# Designing a minibinder for a Fibrobacter winged helix-turn-helix transcriptional regulator

Target sequence: MALMDEIINIAKALSDSNRIRILLALRKQELCVCRIIEILNLAPSTVSKHIAVLKNAGLVESRKEEKWIYYQLPDSAKRSKNIQSALDWIIGSLSADPRIIQDSEKLLKILRQSPETICKKRVERKKRQQKKRGIN

Starting binder, 81 residues: GEKLSEEEIQRMVNELMSLVNIRQSPSGAEKKQWDEFVNALPDLVPDLAEALRSGKISADDFKRRVENAREIAEEFLKLFQ

The two are predicted to dock like this:
């Protein structure tokens, strides 16, 4: 029986404020990775590592659409009991937390633009930062 | 800092939510973007009210955040006129 291992993996995944922010951001709908990065305002590699921990714990799933990856909470019909209980606990406990509300406000702003627009803007910013570091 | 009655809180929440409930959703390629935005608003507005009722934000902060959300929603709706 892997119940203890599953619970330990969930607990480790939930022991970081940024991973909790990702879960709350996904509570109503899937998001492309560029939108998650924009909400968190962290380096893309750091966000990818957080998402990998959440996926490995079974708290997040992914799908590809064209060239972009979308993340979502696991399908509610297919969740293990431990996953469902953890998501219910975290979402029910933190939906009114001021940091989570701030992320939700930021998401409204981000959703005024298509995922393609936001992802293009991040690529443009990254090229400009690399160009600046190359000036010496 | 002023206090808000429960009736004032609910009125402000209802007025904000009505912005999107009154509008007809677009068809075609823009429907997904519309649905994504409209689905995000119900998460924010009740959560703001709960934060105020539980004392996590002040009445002045609640009013400012509701007005900010209204402005964001009005800007979004202009894309679909």
């Amino acid at each position: 029986m892997a119940l203890m291992d599953e619970i330990i993996n969930i607990a480790k995944a939930l022991s970081d404020s940024n991973r909790i922010r990702i879960l709350l951001a996904l509570r109503k709908q899937e998001l492309c990775v560029c939108r998650i990065i924009e909400i968190l305002n962290l380096a893309p590699s750091t966000v990818s590592k957080h998402i990998a921990v959440l996926k490995n714990a079974g708290l997040v799933e992914s799908r590809k659409e064209e060239k972009w990856i979308y993340y979502q909470l696991p399908d509610s019909a297919k969740r293990s009991k431990n996953i469902q209980s953890a998501l219910d606990w975290i979402i029910g406990s933190l939906s009114a937390d001021p940091r989570i509300i701030q992320d939700s406000e930021k998401l409204l702003k981000i959703l005024r633009q298509s995922p393609e627009t936001i992802c293009k803007k991040r690529v443009e910013r990254k090229k400009r930062q690399q160009k600046k570091r190359g000036i010496n | 800092g002023e206090k808000l009655s429960e009736e004032e809180i609910q009125r402000m929440v209802n007025e904000l939510m009505s912005l999107v409930n009154i509008r007809q959703s677009p068809s075609g390629a823009e429907k997904k973007q519309w649905d994504e935005f409209v689905n995000a608003l119900p998460d924010l507005v009740p959560d703001l009210a709960e934060a105020l009722r539980s004392g996590k934000i002040s009445a002045d902060d609640f009013k400012r955040r509701v007005e900010n959300a209204r402005e964001i929603a009005e800007e979004f709706l202009k894309l679909f006129q």

The site on this regulator includes a helical stretch where hydrophobic I101, L108 and L111 lie among charged E105, K109 and R112. It extends to the polar residues R27 through E30 and R35, and to a loop bearing S95 and A96. The binder meets it mainly through helices 2 and 3.

Every structure and outcome here comes from computation, not from an experiment. Each step edits the incumbent, the best design so far.

## Helix 3 against target L108, K109 and R112

What does I to V at position 72 do? The result is a better predicted binder and becomes the incumbent. Valine, one carbon smaller, touches the same target L108, K109 and R112 as isoleucine. Elsewhere, binder D43 leaves target R27, and binder L44 leaves target S104. These contacts do not explain the gain.

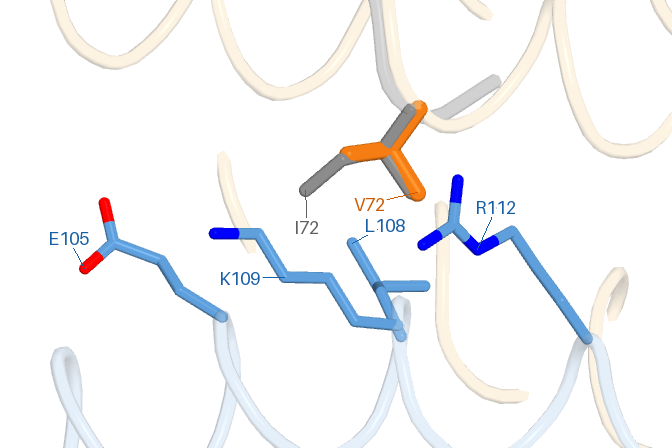
I to V at position 72, with the old side chain gray, the new one orange, and target E105, L108, K109 and R112 blue. These views use one predicted model apiece and draw its polar contacts as dashes; some don't hold up in repeat predictions, and the text doesn't count them.

How does V to T at position 72 compare? Predicted binding is about the same, so valine stays. Threonine has a similar shape but carries a hydroxyl, and it keeps target L108 and K109 while losing R112. Binder F37 also loses R112, but binder L79 picks it up, and binder Q33 and F76 reach target L111. The shifts may offset one another.

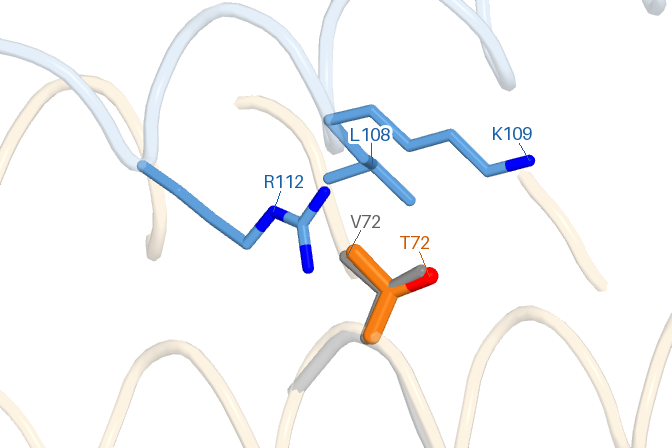
V to T at position 72, beside target L108, K109 and R112.

## Helices 2 and 3 across the site

What follows from L to N at position 44? This design is expected to be a much weaker binder and is dropped. The helix 2 leucine rests against target E105, whereas asparagine touches S104 and L108. A likely cost is the polar amide sitting against a target leucine, with no hydrogen bond to the target to repay the water it sheds.

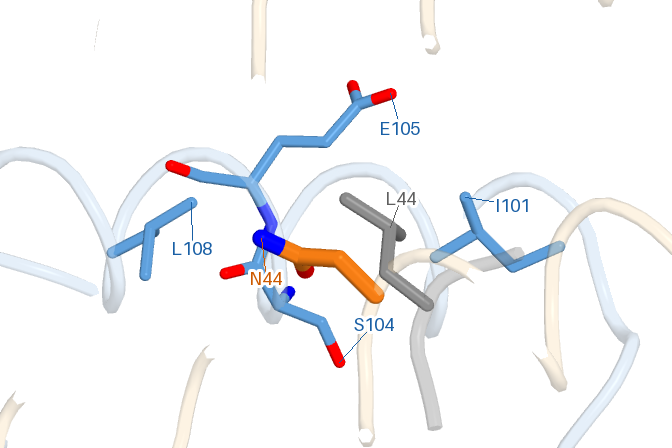
L to N at position 44, with target I101, S104, E105 and L108.

Does E to D at position 36 matter? Predicted binding hardly moves, and the incumbent stands. Glutamate, on helix 2, has a salt bridge with target R35 and a backbone hydrogen bond to target Q29. The shorter aspartate still lies against Q29 but makes neither bond, which suggests that neither is essential.

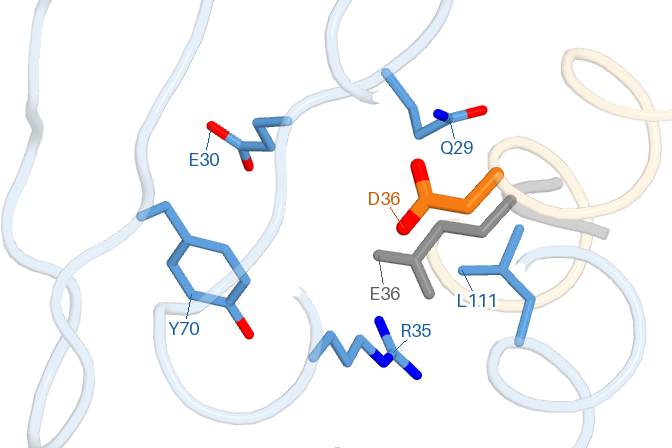
E to D at position 36, with target Q29, E30, R35, Y70 and L111.

What about V to Y at position 72? It gives a far poorer predicted binder, and valine remains. Tyrosine keeps target L108 and K109 and loses R112, while binder Q33 gains a hydrogen bond to the target L111 backbone. Threonine loses R112 without penalty, so the bulk of the ring is the more plausible cause.

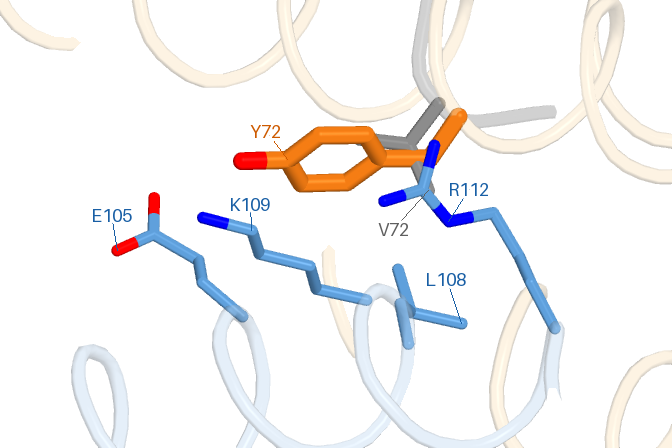
V to Y at position 72, near target E105, L108, K109 and R112.

## Helix 2 beside the target's loops and I101

How does L to M at position 48 fare? The two designs are expected to bind about equally, and leucine is kept. Methionine preserves leucine's contact with target I101 and extends to E105. Binder L44 and A51 gain target S104 and A96 respectively, while binder K32 loses target Y70. Another hydrophobic side chain of similar size seems to do the same job.

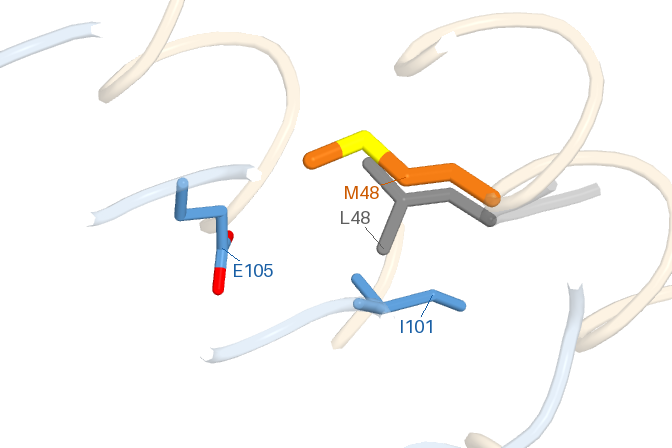
L to M at position 48, with target I101 and E105.

What comes of A to N at position 40? The variant is expected to be a stronger binder and takes over as incumbent, carrying V72 with it. Alanine only grazes target Q29, L108 and L111. Asparagine settles against K28 and L111 and hydrogen-bonds to Q29, so it probably helps by filling spare room with an amide that has a partner.

The surroundings change too. Binder Q33 and D47 gain hydrogen bonds to the target's L111 backbone and S95 respectively, and binder L79 meets target R112. In exchange, binder E36 gives up its backbone bond to Q29, and binder K32 and F37 lose target Y70 and L111 respectively.

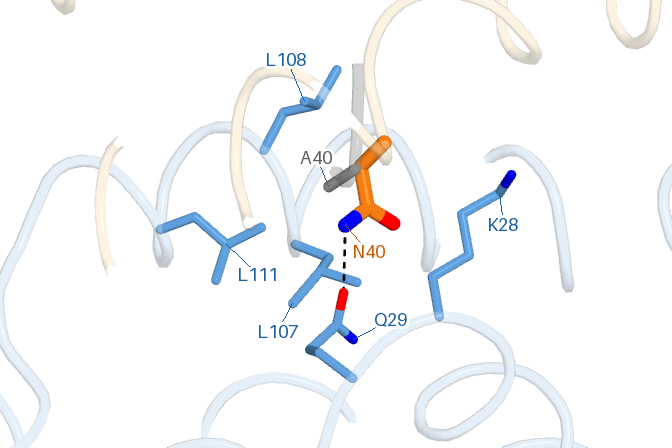
A to N at position 40, among target K28, Q29, L107, L108 and L111.

What is the effect of D to S at position 47? A poorer predicted binder results, so aspartate stays. It hydrogen-bonds to target S95 and lies against S95, A96 and I101. Serine bonds to the S95 backbone but keeps only the I101 packing. Binder V72 also loses target R112, which forms a salt bridge with binder E75. Thinner coverage of the loop, or the loss of negative charge near target R27, may account for the decline.

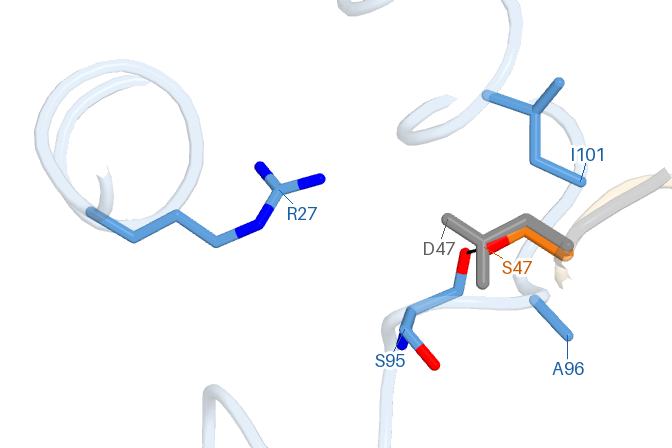
D to S at position 47, with target R27, S95, A96 and I101.

Where does L to Q at position 48 lead? The design is expected to be a far weaker binder and is discarded. Leucine covers target I101, but the glutamine variant cannot be placed reliably, so its contacts are unknown. Since methionine is tolerated at a similar size, polarity is the likely problem.

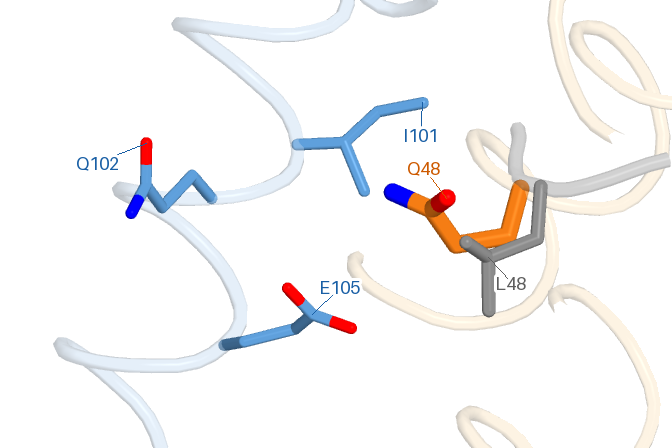
L to Q at position 48, with the variant overlaid on the earlier design's pose beside target I101, Q102 and E105.

## Facing the target helix from E105 to R112

With N40 present, what does V to T at position 72 do? It is a comparable predicted binder, and the incumbent is unchanged. Threonine again holds target L108 and K109 and lets go of R112. That contact appears dispensable in both backgrounds.

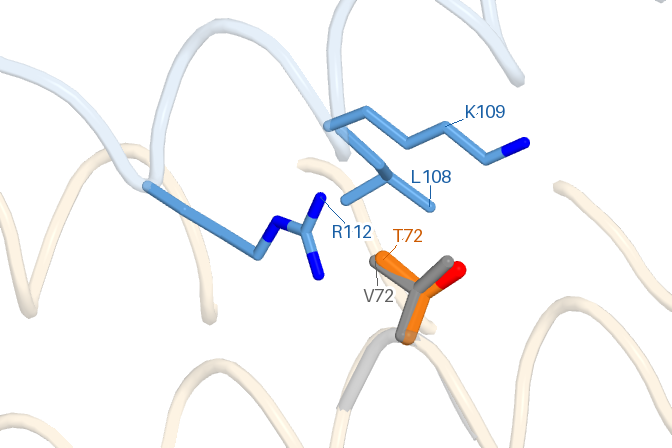
V to T at position 72, shown with target L108, K109 and R112.

What happens with R to E at position 65? Predicted binding falls sharply, and the edit is rejected. Arginine, on helix 3, forms a salt bridge with target E105, while the variant has no dependable modelled arrangement. Reversing the charge removes that pairing and would presumably add repulsion.

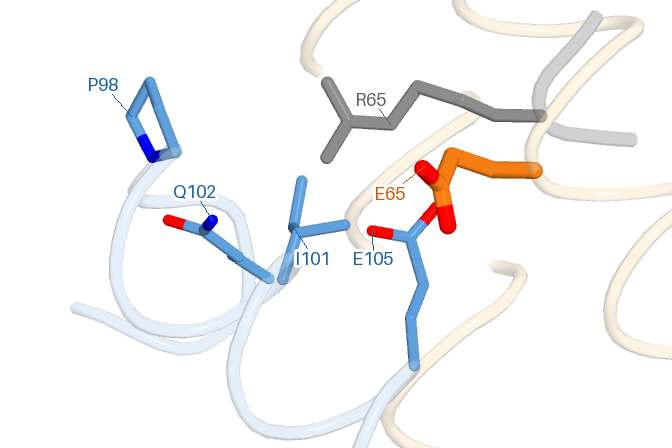
R to E at position 65, superimposed on the earlier design's pose with target P98, I101, Q102 and E105.

How does the design respond to L to Y at position 44? It is expected to be a weaker binder, so leucine is retained. Tyrosine keeps target E105 and adds S104 and L108. Binder N39, D47 and A51 also gain contacts, including a salt bridge from D47 to target R27. However, binder Q33 and N40 lose their links to target L111, and binder F37 loses target R112. The large ring may improve the fit in one region at a greater cost in another.

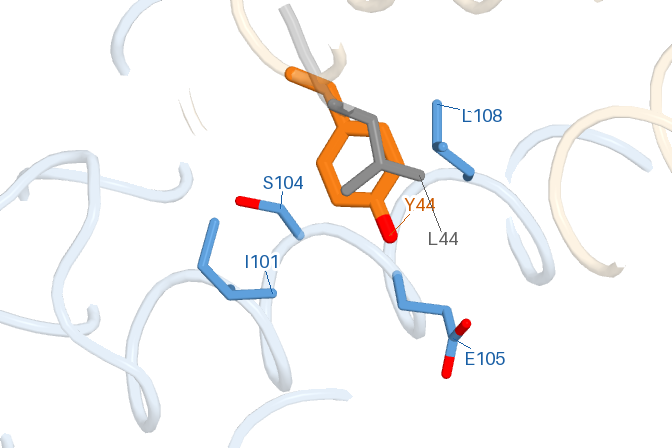
L to Y at position 44, beside target I101, S104, E105 and L108.

What does V to I at position 72, which restores the starting residue, bring? Predicted strength is roughly level, and valine stays. Isoleucine touches target L108 and K109 but lacks valine's contact with R112. Valine's earlier advantage does not reappear with N40 present, so it may depend on context or on variation between predictions.

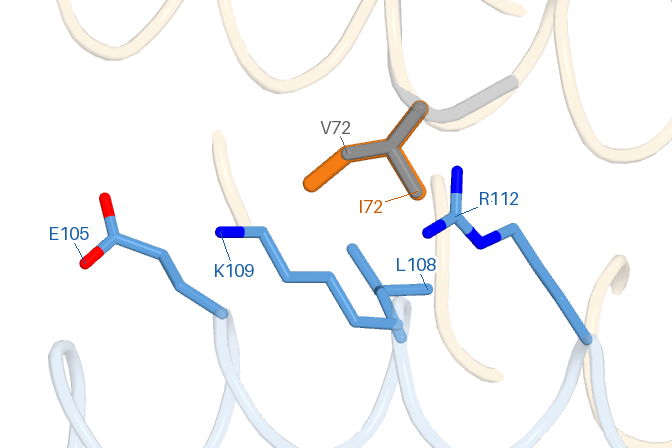
V to I at position 72, with target E105, L108, K109 and R112.

What changes with Q to L at position 33? The variant is neither a better nor a poorer predicted binder, and it is not carried forward. Glutamine, on helix 2, hydrogen-bonds to the backbone of target L111 and R112. Leucine's side chain cannot do so and instead leans on R112. Either this packing compensates or the bonds contribute little.

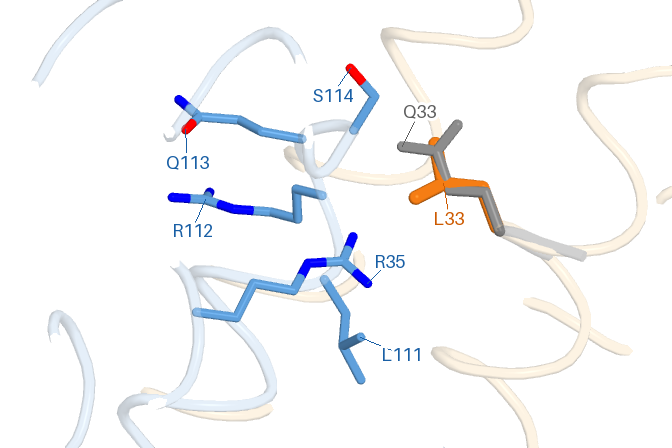
Q to L at position 33, with target R35, L111, R112, Q113 and S114.

How does L to D at position 41 turn out? This is a much poorer predicted binder, and the incumbent holds. The helix 2 leucine sits against target L108, and with aspartate no trustworthy complex emerges. Burying a carboxylate against a hydrophobic side chain is costly, and aspartate also favors helices less. Either could contribute.

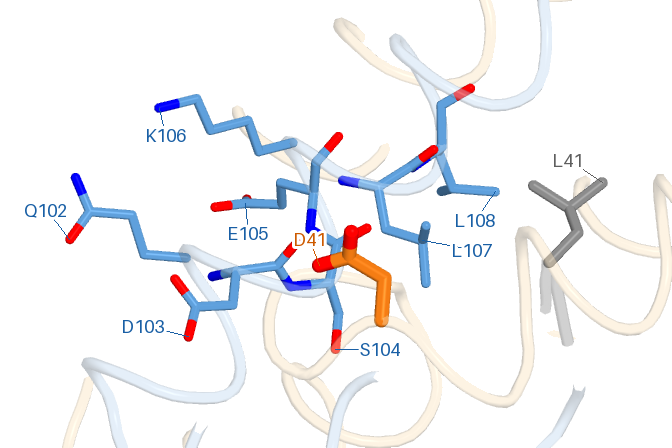
L to D at position 41, placed on the earlier design's pose alongside target Q102 through L108.

And R to Y at position 65? It is expected to be a far weaker binder, so arginine remains. The salt bridge with target E105 is no longer possible, and the variant's placement is too uncertain to give contacts. Because neutral tyrosine and acidic glutamate both fare badly, losing arginine's pairing is a better shared explanation than repulsion alone.

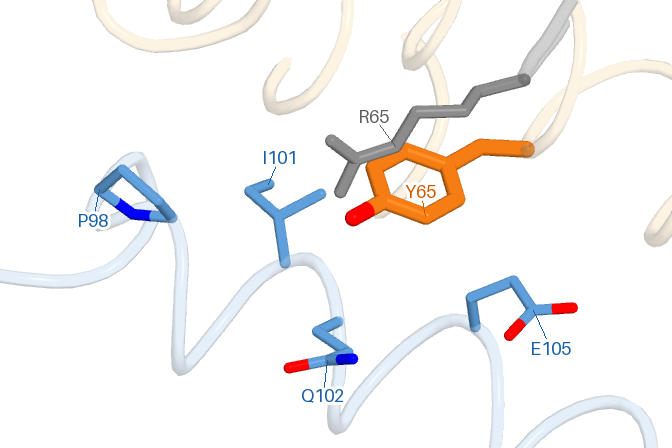
R to Y at position 65, with target P98, I101, Q102 and E105.

## The whole interface

The best design combines I to V at position 72 with A to N at position 40. It is a far better predicted binder than the start, and its interface is modelled with confidence.

Its sequence: GEKLSEEEIQRMVNELMSLVNIRQSPSGAEKKQWDEFVNNLPDLVPDLAEALRSGKISADDFKRRVENAREVAEEFLKLFQ

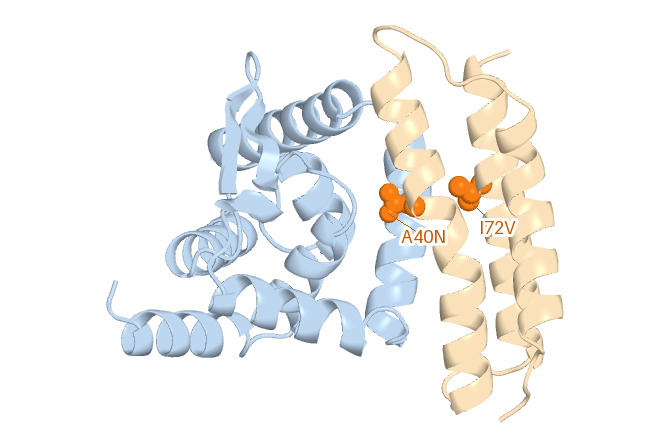
The final complex, with the target pale blue, the binder pale orange, and the changed side chains N40 and V72 as orange spheres.

The predictions favor aliphatic binder side chains along the target helix: L41 against target L108, L44 against E105, and leucine or methionine at 48 against I101. Around them they favor matched polar groups, with binder R65 paired to target E105, N40 bonded to target Q29, and D47 at the target's S95 loop. Position 72 suits a compact, branched residue, with valine, threonine and isoleucine about equal once N40 is present. Positions 33 and 36 each tolerate the one alternative tried.

The predictions argue against aspartate at 41, amides at 44 or 48, tyrosine at 44 or 72, shrinking D47 to serine, and giving up the positive charge at 65. Extra contacts alone are a poor guide, since both replacements at 44 touch more target residues than leucine yet are expected to bind more weakly.